Substitutions in a minibinder against an Oceanospirillaceae tRNA(adenine(34)) deaminase

The target is tRNA(adenine(34)) deaminase from Oceanospirillaceae: MDEYLSQGPASHCRDDIWARLCCQQALLALESGSYGVGAVIVDRSNELVCVAHNSVFSPGYQSGKHAEMEVLNILEQDFSHLKRHDLTLYVSLEPCLMCTGRILLSGIGQVRYLAKDKAGGFATHMHLLPPAWKNLASQLIVEHAKVDRFWSDLALTMVEEQSDQMRKKVVSAWQASVDERL

The starting binder is: SLMIALYRLKLAAAGNPEANDLLRRFLETGDEDDLEELIRIMEDRGTRDIAEDFARKWRKENQ

Modelled complex:
């Protein structure tokens, strides 16, 4: 009898183990008061390289500390020996405009997202890029991760259910900066 | 918070189809028999603690 509990849901989809890890990172972000988004980098042998989560509000307001940005910082600082094109980035939510640009500059080969971001996602709109960025995009494969819908649904709910609260936090941070006028 | 406790429970139940089905039914119907059965079948202490924490928080807000 197989006691292999790390395989995820009964669906046995290719990427379910990475989806679990992304959602675990997303939960850590929520517990620390940031957006519920997690990211995982995997090598060509399908082995874990590094993980991170959104830390935009952990602490203060740091607009650039998205999960993709944080995990790529770790990659570039601690794993610079790895061939970038061999790497896959798993992320719980479709990358926004900022993170899509960072991903394109990073040279990684693949991005796989758990949930599409209808309002703010950019990684599925590469045709809108200027010519030099389109050339970078031609080297990147972007696709929905092959996961049970359970993981996609969980990833989306960890973002959408807090979206109004998070928007208020951003506006408040902007107001405090303006009011203090450095 | 209750929502964070729910996300923890969803993650804990994900590897057990019976637990996942019980949680889904409980969330749809509010039938506490399904919640109690969910806690009973989570034999690992760590995952049972997660389910019991959710149950305490849910009951506090709904009773």
């Amino acid at each position: 009898m197989d006691e292999y509990l790390s395989q995820g849901p009964a669906s046995h989809c290719r990427d379910d183990i990475w989806a679990r890890l992304c959602c675990q990172q997303a939960l850590l972000a929520l517990e620390s008061g940031s957006y519920g988004v997690g990211a995982v980098i995997v090598d060509r042998s399908n082995e874990l390289v590094c993980v991170a989560h959104n830390s935009v509000f952990s602490p203060g307001y740091q607009s650039g500390k998205h999960a993709e940005m944080e995990v790529l910082n770790i990659l570039e600082q601690d794993f610079s020996h790895l061939k970038r094109h061999d790497l896959t980035l798993y992320v719980s939510l479709e990358p926004c405009l900022m993170c899509t640009g960072r991903i394109l500059l990073s040279g990684i080969g693949q991005v796989r997202y758990l949930a599409k971001d209808k309002a703010g996602g950019f990684a599925t709109h590469m045709h809108l890029l200027p010519p030099a960025w389109k050339n970078l995009a031609s080297q990147l494969i972007v696709e929905h991760a092959k996961v049970d819908r359970f993981w996609s649904d969980l990833a989306l709910t960890m973002v959408e259910e807090q979206s109004d609260q998070m928007r208020k936090k951003v506006v408040s941070a902007w107001q405090a900066s303006v009011d203090e006028r450095l | 918070s209750l929502m964070i406790a729910l996300y923890r429970l969803k993650l804990a139940a994900a590897g057990n189809p019976e637990a996942n089905d019980l949680l889904r039914r409980f969330l749809e119907t509010g039938d506490e028999d399904d919640l109690e059965e969910l806690i009973r079948i989570m034999e690992d202490r760590g995952t049972r603690d997660i389910a019991e924490d959710f149950a305490r928080k849910w009951r506090k807000e709904n009773q």

However plausible they look, all structures and binding effects here are computed, not measured.

1. The first variant combines Tyr7Phe and Asn20Tyr. In the starting binder, our initial reference, Tyr7 lies against target Leu30 and Met158 and hydrogen-bonds to the Thr157 backbone, while Asn20 only grazes Phe150. The pair gives a predicted gain and becomes the reference. Phe7 gives up the hydrogen bond but touches target Leu30, Leu154, Thr157, Met158 and Glu161. Tyr20 reaches target Gly8, Pro9 and Phe150, and binder Ala14 picks up Pro9. Broader nonpolar contact is a plausible reason, though neither substitution can be credited alone.

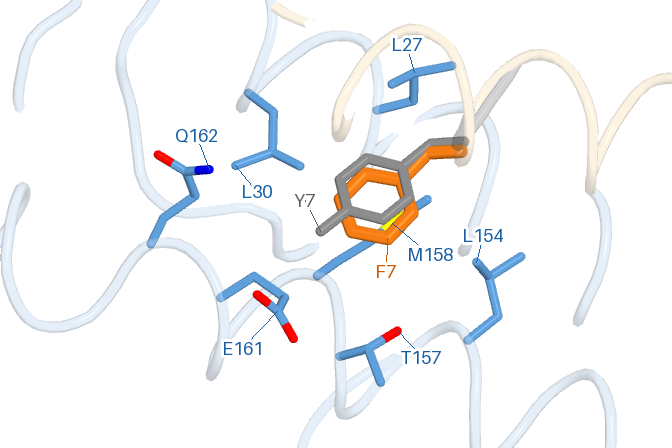
Tyr7Phe, with the old side chain in gray, the new one in orange and target residues, including Leu30, Leu154, Thr157 and Met158, in blue. Dashes in these pictures mark polar contacts in a single prediction; the discussion ignores those that don't recur across predictions.

2. Met3Arg changes a residue early in the binder's first helix that rests against target Glu161. The predicted effect is negative. Arg3 keeps that contact and adds a salt bridge, but binder Ala14 loses touch with target Pro9. An ion pair at the edge of an interface may not repay the cost of displacing water and immobilizing a long side chain.

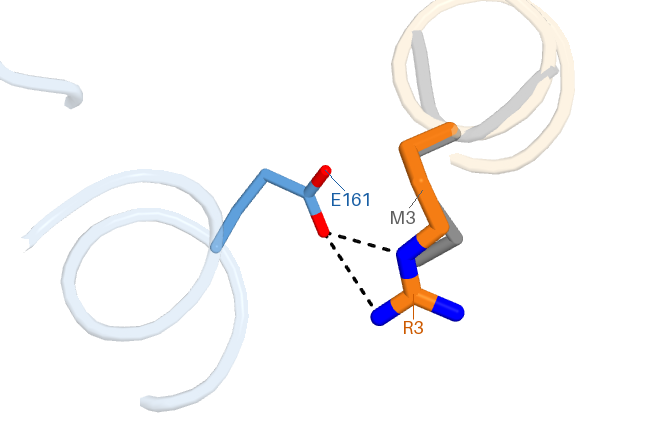
Met3Arg beside target Glu161.

3. Met3Gln puts a neutral amide in place of the same methionine next to target Glu161. It is predicted to be tolerated, with essentially no change, so Met3 stays. Gln3 still touches Glu161 and forms hydrogen bonds to it and to target Gln162. These bonds probably just replace ones to water.

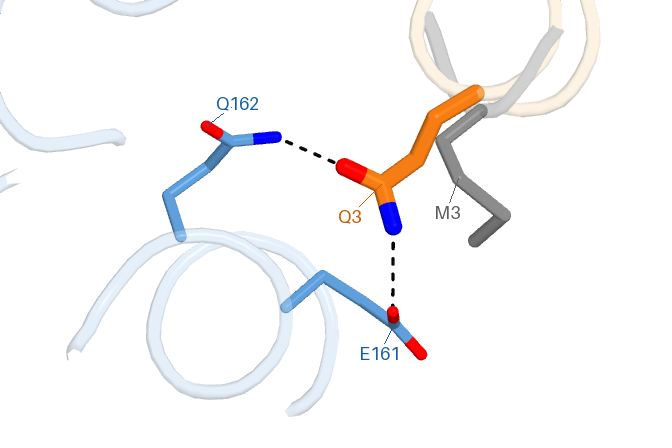
Met3Gln with target Glu161 and Gln162.

4. Ile4Asn replaces a first-helix residue that leans on target Glu31. The result is a large predicted loss. The variant cannot be placed reliably on the target, so there are no new contacts to read. Asparagine is more polar and a poorer helix former than isoleucine, and either property could unsettle this part of the binder.

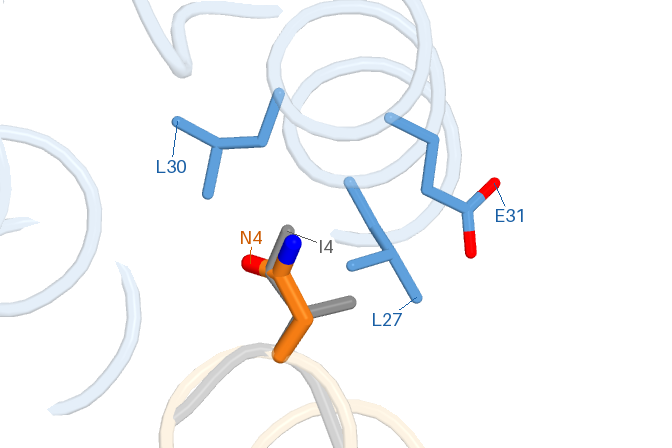
Ile4Asn, overlaid on the reference pose, near target Leu27, Leu30 and Glu31.

5. Lys10Met comes together with Pro17Val. Binder Lys10 lies along target Phe150 and Leu154, and binder Pro17, in the second helix, touches target Ala10. The combination is expected to hurt. Met10 keeps the lysine's partners, while Val17 only brushes Ala10. The missing charge or the loss of a rigid proline near the start of a helix could be responsible.

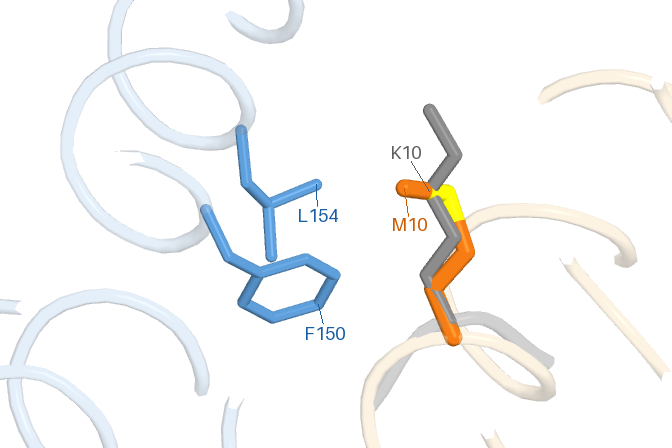
Lys10Met against target Phe150 and Leu154.

6. Phe7Ile swaps out the ring that spans target Leu30, Leu154, Thr157, Met158 and Glu161. It is predicted to be advantageous, and Ile7 joins the reference. The new side chain touches only Thr157 and Met158 in this model, so the extent of contact does not explain the result. A compact, branched residue may let the binder's helix sit more comfortably against the target's.

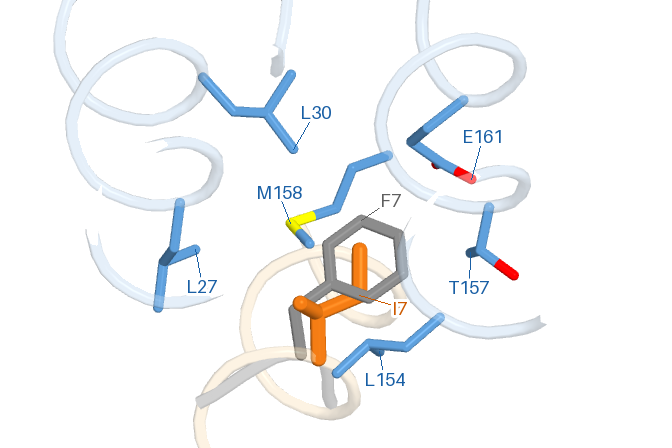
Phe7Ile among target Leu30, Leu154, Thr157, Met158 and Glu161.

7. This variant pairs Ser1His with Ala14Met. Binder Ser1 makes glancing contact with target Glu161, whereas Ala14 nestles against Pro9, Phe150 and Trp151. The predicted effect is strongly negative. His1 merely skims target Gln162, Met14 keeps the aromatic partners but loses Pro9, and binder Leu11 comes away from target Cys23 and Gln24. This suggests that methionine props the helix off the surface, although His1 cannot be excluded as a cause.

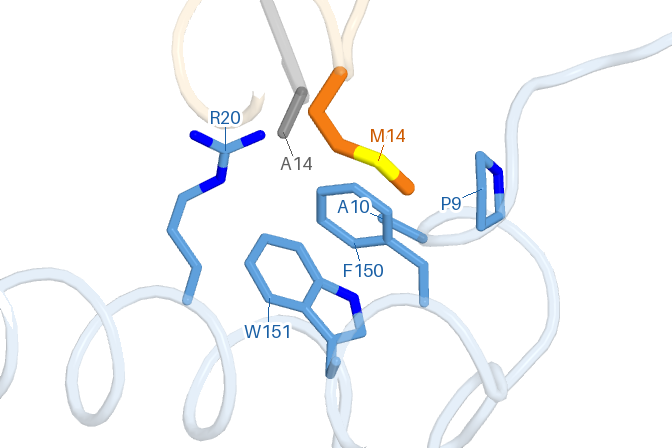
Ala14Met near target Pro9, Phe150 and Trp151.

8. Met3Arg returns, now with Ile7 present and Met3 still beside target Glu161. Again there is a predicted loss. The salt bridge forms as before, and this time no contact disappears elsewhere. The lost Pro9 contact in variant 2 was therefore probably not the whole explanation, and arginine itself seems a poorer fit here.

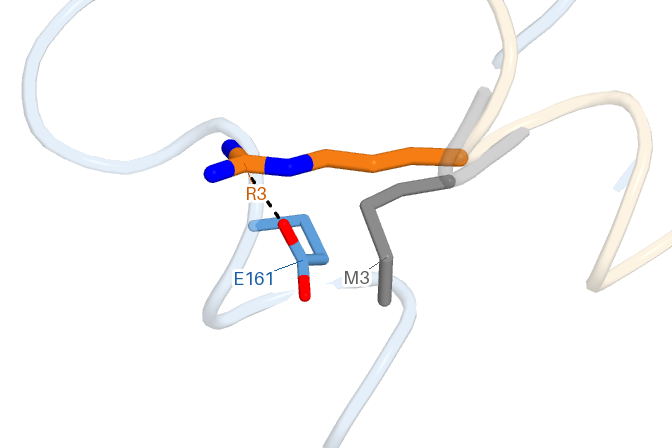
Met3Arg next to target Glu161.

9. Lys10Arg and Ala14Glu alter the binder residues touching target Phe150 and Leu154, and Pro9, Phe150 and Trp151, respectively. Together they are predicted to be very damaging. Glu14 forms a salt bridge with target Arg20 but loses Pro9, Arg10 loses Phe150, and binder Leu11 loses Cys23. A bulky, charged group beside the aromatic rings may cost more than the ion pair returns, though the arginine could contribute too.

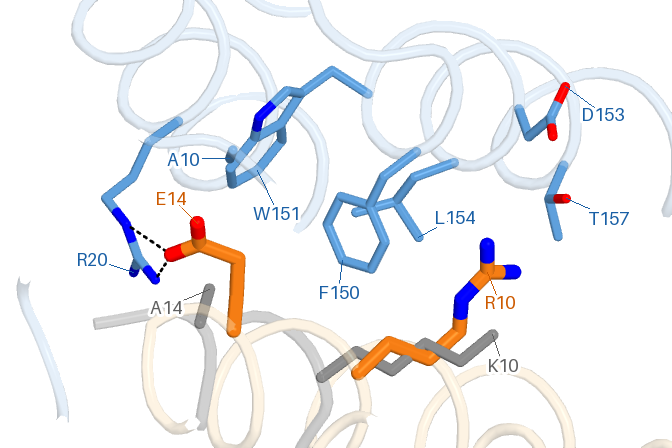
Ala14Glu and Lys10Arg with target Arg20, Phe150, Trp151 and Leu154.

10. Ala14Leu is combined with Tyr20Phe. Both original binder residues touch target Pro9 and Phe150, and Ala14 also meets Trp151. The pair is expected to hurt badly. The new residues retain those partners, but binder Lys10 loses target Leu154, and Leu11 loses Cys23 and Gln24. Every variant enlarging position 14 has loosened Leu11, which points to crowding, although each also carries another substitution.

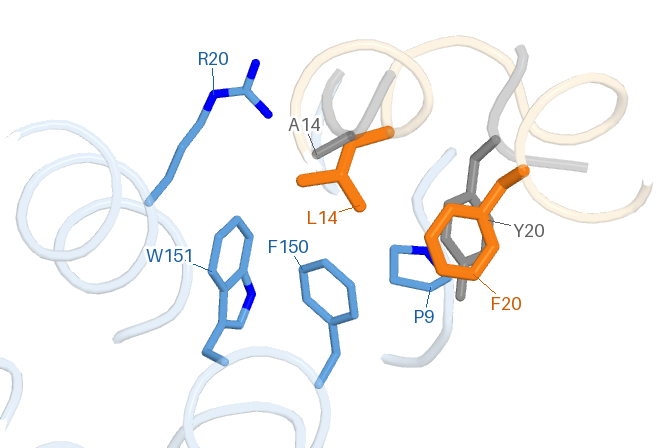
Ala14Leu and Tyr20Phe by target Pro9, Phe150 and Trp151.

11. Ile7Met puts an unbranched chain where isoleucine meets target Thr157 and Met158. A large predicted loss follows. Yet Met7 adds target Leu154 and Glu161, and the backbone of binder Leu11 gains a hydrogen bond to target Arg20. The contacts do not account for the outcome. As in variant 6, shape may matter more than reach, and methionine also has more flexibility to lose on binding.

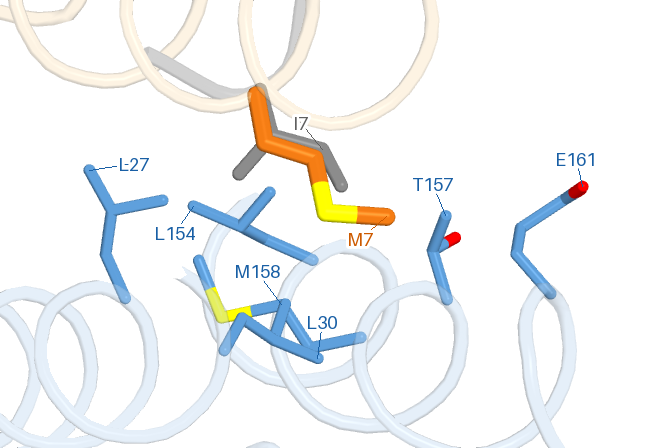
Ile7Met with target Leu154, Thr157, Met158 and Glu161.

12. Lys10Pro replaces the lysine lying along target Phe150 and Leu154. It is predicted to be severely damaging, and no dependable bound arrangement emerges. Proline lacks the backbone NH needed for helical hydrogen bonding, so it probably distorts the helix that supplies most of the interface.

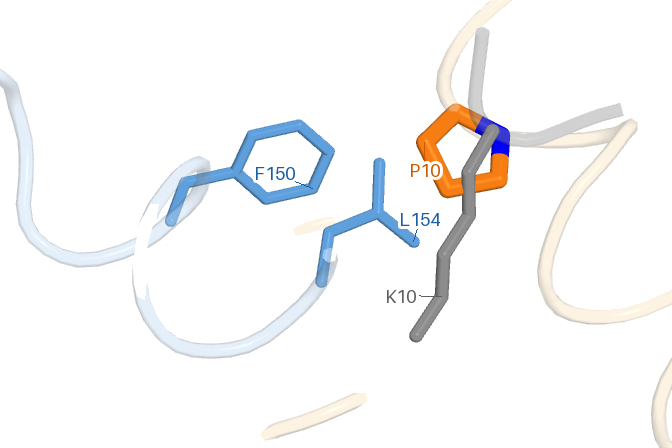
Lys10Pro near target Phe150 and Leu154.

13. Arg8Glu reverses the charge of a binder residue that rests on target Leu27 and forms a salt bridge with Glu31. The predicted effect is sharply negative. The model no longer finds a convincing way to dock the binder. In the reference arrangement, glutamate would face another negative charge, likely turning attraction into repulsion.

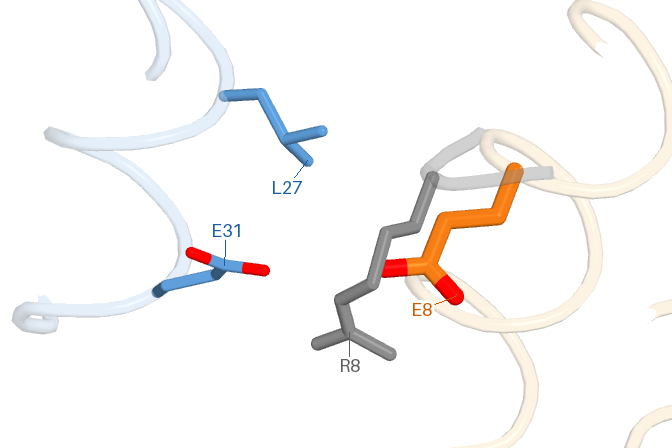
Arg8Glu beside target Leu27 and Glu31.

14. Tyr20His changes the second-helix ring that contacts target Pro9 and Phe150. It is expected to help, and His20 is carried into the reference. Histidine has the same partners, so the contacts offer no clear reason. A smaller, more polar ring may suit this spot beside the target's loop.

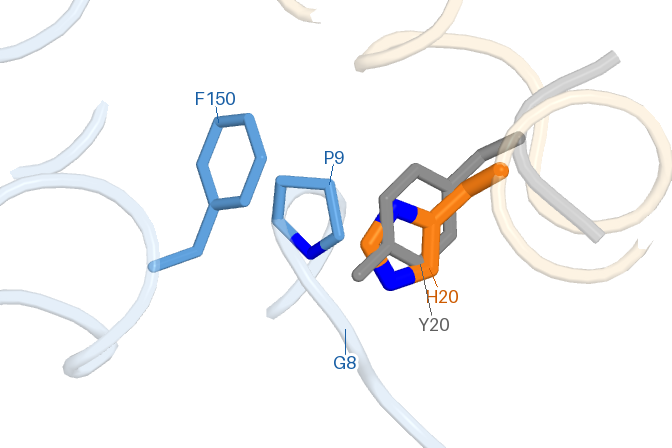
Tyr20His with target Gly8, Pro9 and Phe150.

15. Gly15Phe adds a ring to the binder's loop after the first helix, where glycine has only slight contact with target Arg20. This gives a predicted loss. Phe15 reaches target Ala10, Ile17, Arg20 and Trp151, but binder Ala14 loses Pro9. Glycine can adopt backbone angles that strain other residues, so the added surface may come at the expense of the turn.

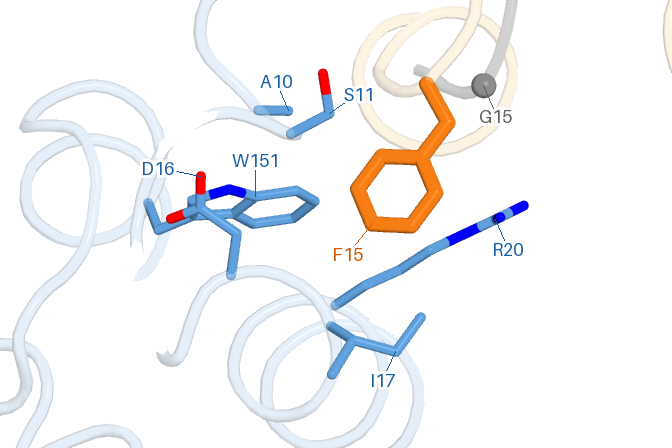
Gly15Phe among target Ala10, Ile17, Arg20 and Trp151.

16. Lys10Gln removes the charge from the binder residue flanking target Phe150 and Leu154. The substitution is predicted to be damaging. Gln10 keeps both partners, as methionine did, so contacts alone do not explain it. Lysine's particular combination of a slender hydrocarbon stem and a charged tip may be what suits this site.

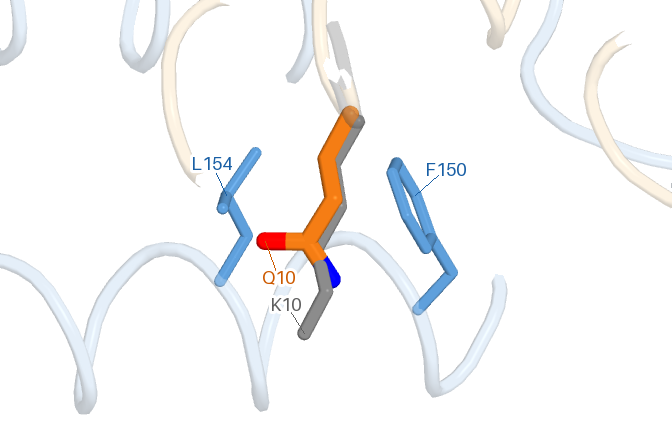
Lys10Gln alongside target Phe150 and Leu154.

17. Arg8Asn puts a short, neutral residue in place of the arginine that engages target Leu27 and Glu31. It is expected to hurt substantially, and the binder's position becomes uncertain. Repulsion is thus not needed to explain the outcome of variant 13. Losing arginine's reach and salt bridge may be enough, though asparagine's weak helix preference could add to the effect.

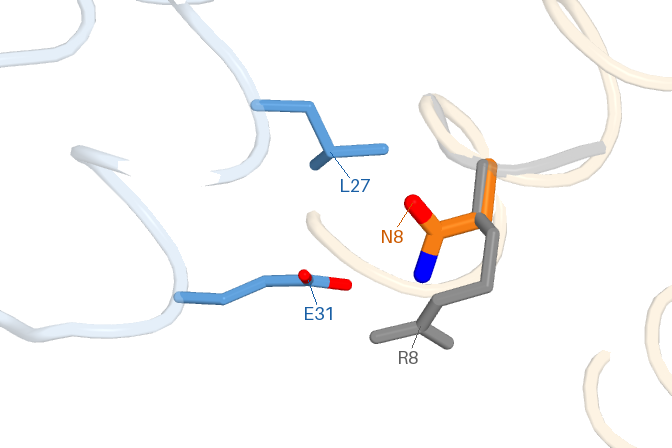
Arg8Asn, superimposed on the reference pose, near target Leu27 and Glu31.

The best design overall is variant 14, which differs from the start by Tyr7Ile and Asn20His. It has a confidently modelled interface and a large predicted gain over the starting binder.

Its sequence is: SLMIALIRLKLAAAGNPEAHDLLRRFLETGDEDDLEELIRIMEDRGTRDIAEDFARKWRKENQ

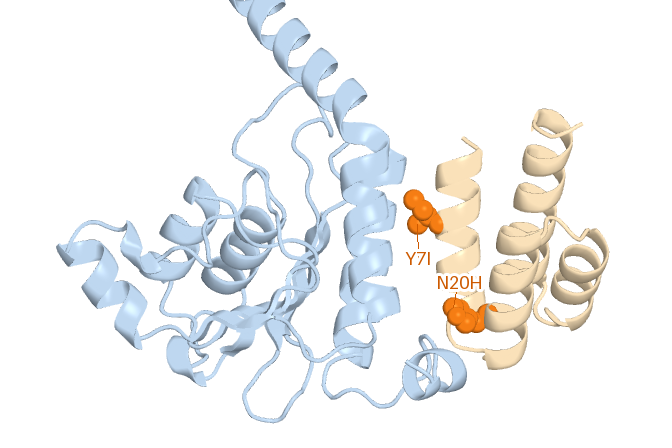
The final complex, with the target in pale blue, the binder in pale orange and the side chains that differ from the start as orange spheres.

For this target, the predictions favor a closely seated, unbroken binder helix. At its center, Leu11, which was never varied, contacts target Cys23, Gln24, Leu27, Trp151 and Leu154 and makes a backbone hydrogen bond to Arg20. Binder position 7 does best with compact, branched isoleucine, which meets target Leu154, Thr157 and Met158 in the final model. Position 8 favors arginine to pair with target Glu31, and position 10 favors lysine along target Phe150 and Leu154.

Binder position 14 appears to need a small residue such as alanine against target Pro9, Phe150 and Trp151, while histidine is the preferred ring at position 20. Ile4 and Gly15 are worth keeping, and position 3 accepts methionine or glutamine. The predictions argue against proline within the first helix, arginine at 3, asparagine at 4, methionine at 7, loss of the arginine at 8, and bulk at 14 or 15. Extra contacts or a new salt bridge are not enough by themselves to produce a predicted gain.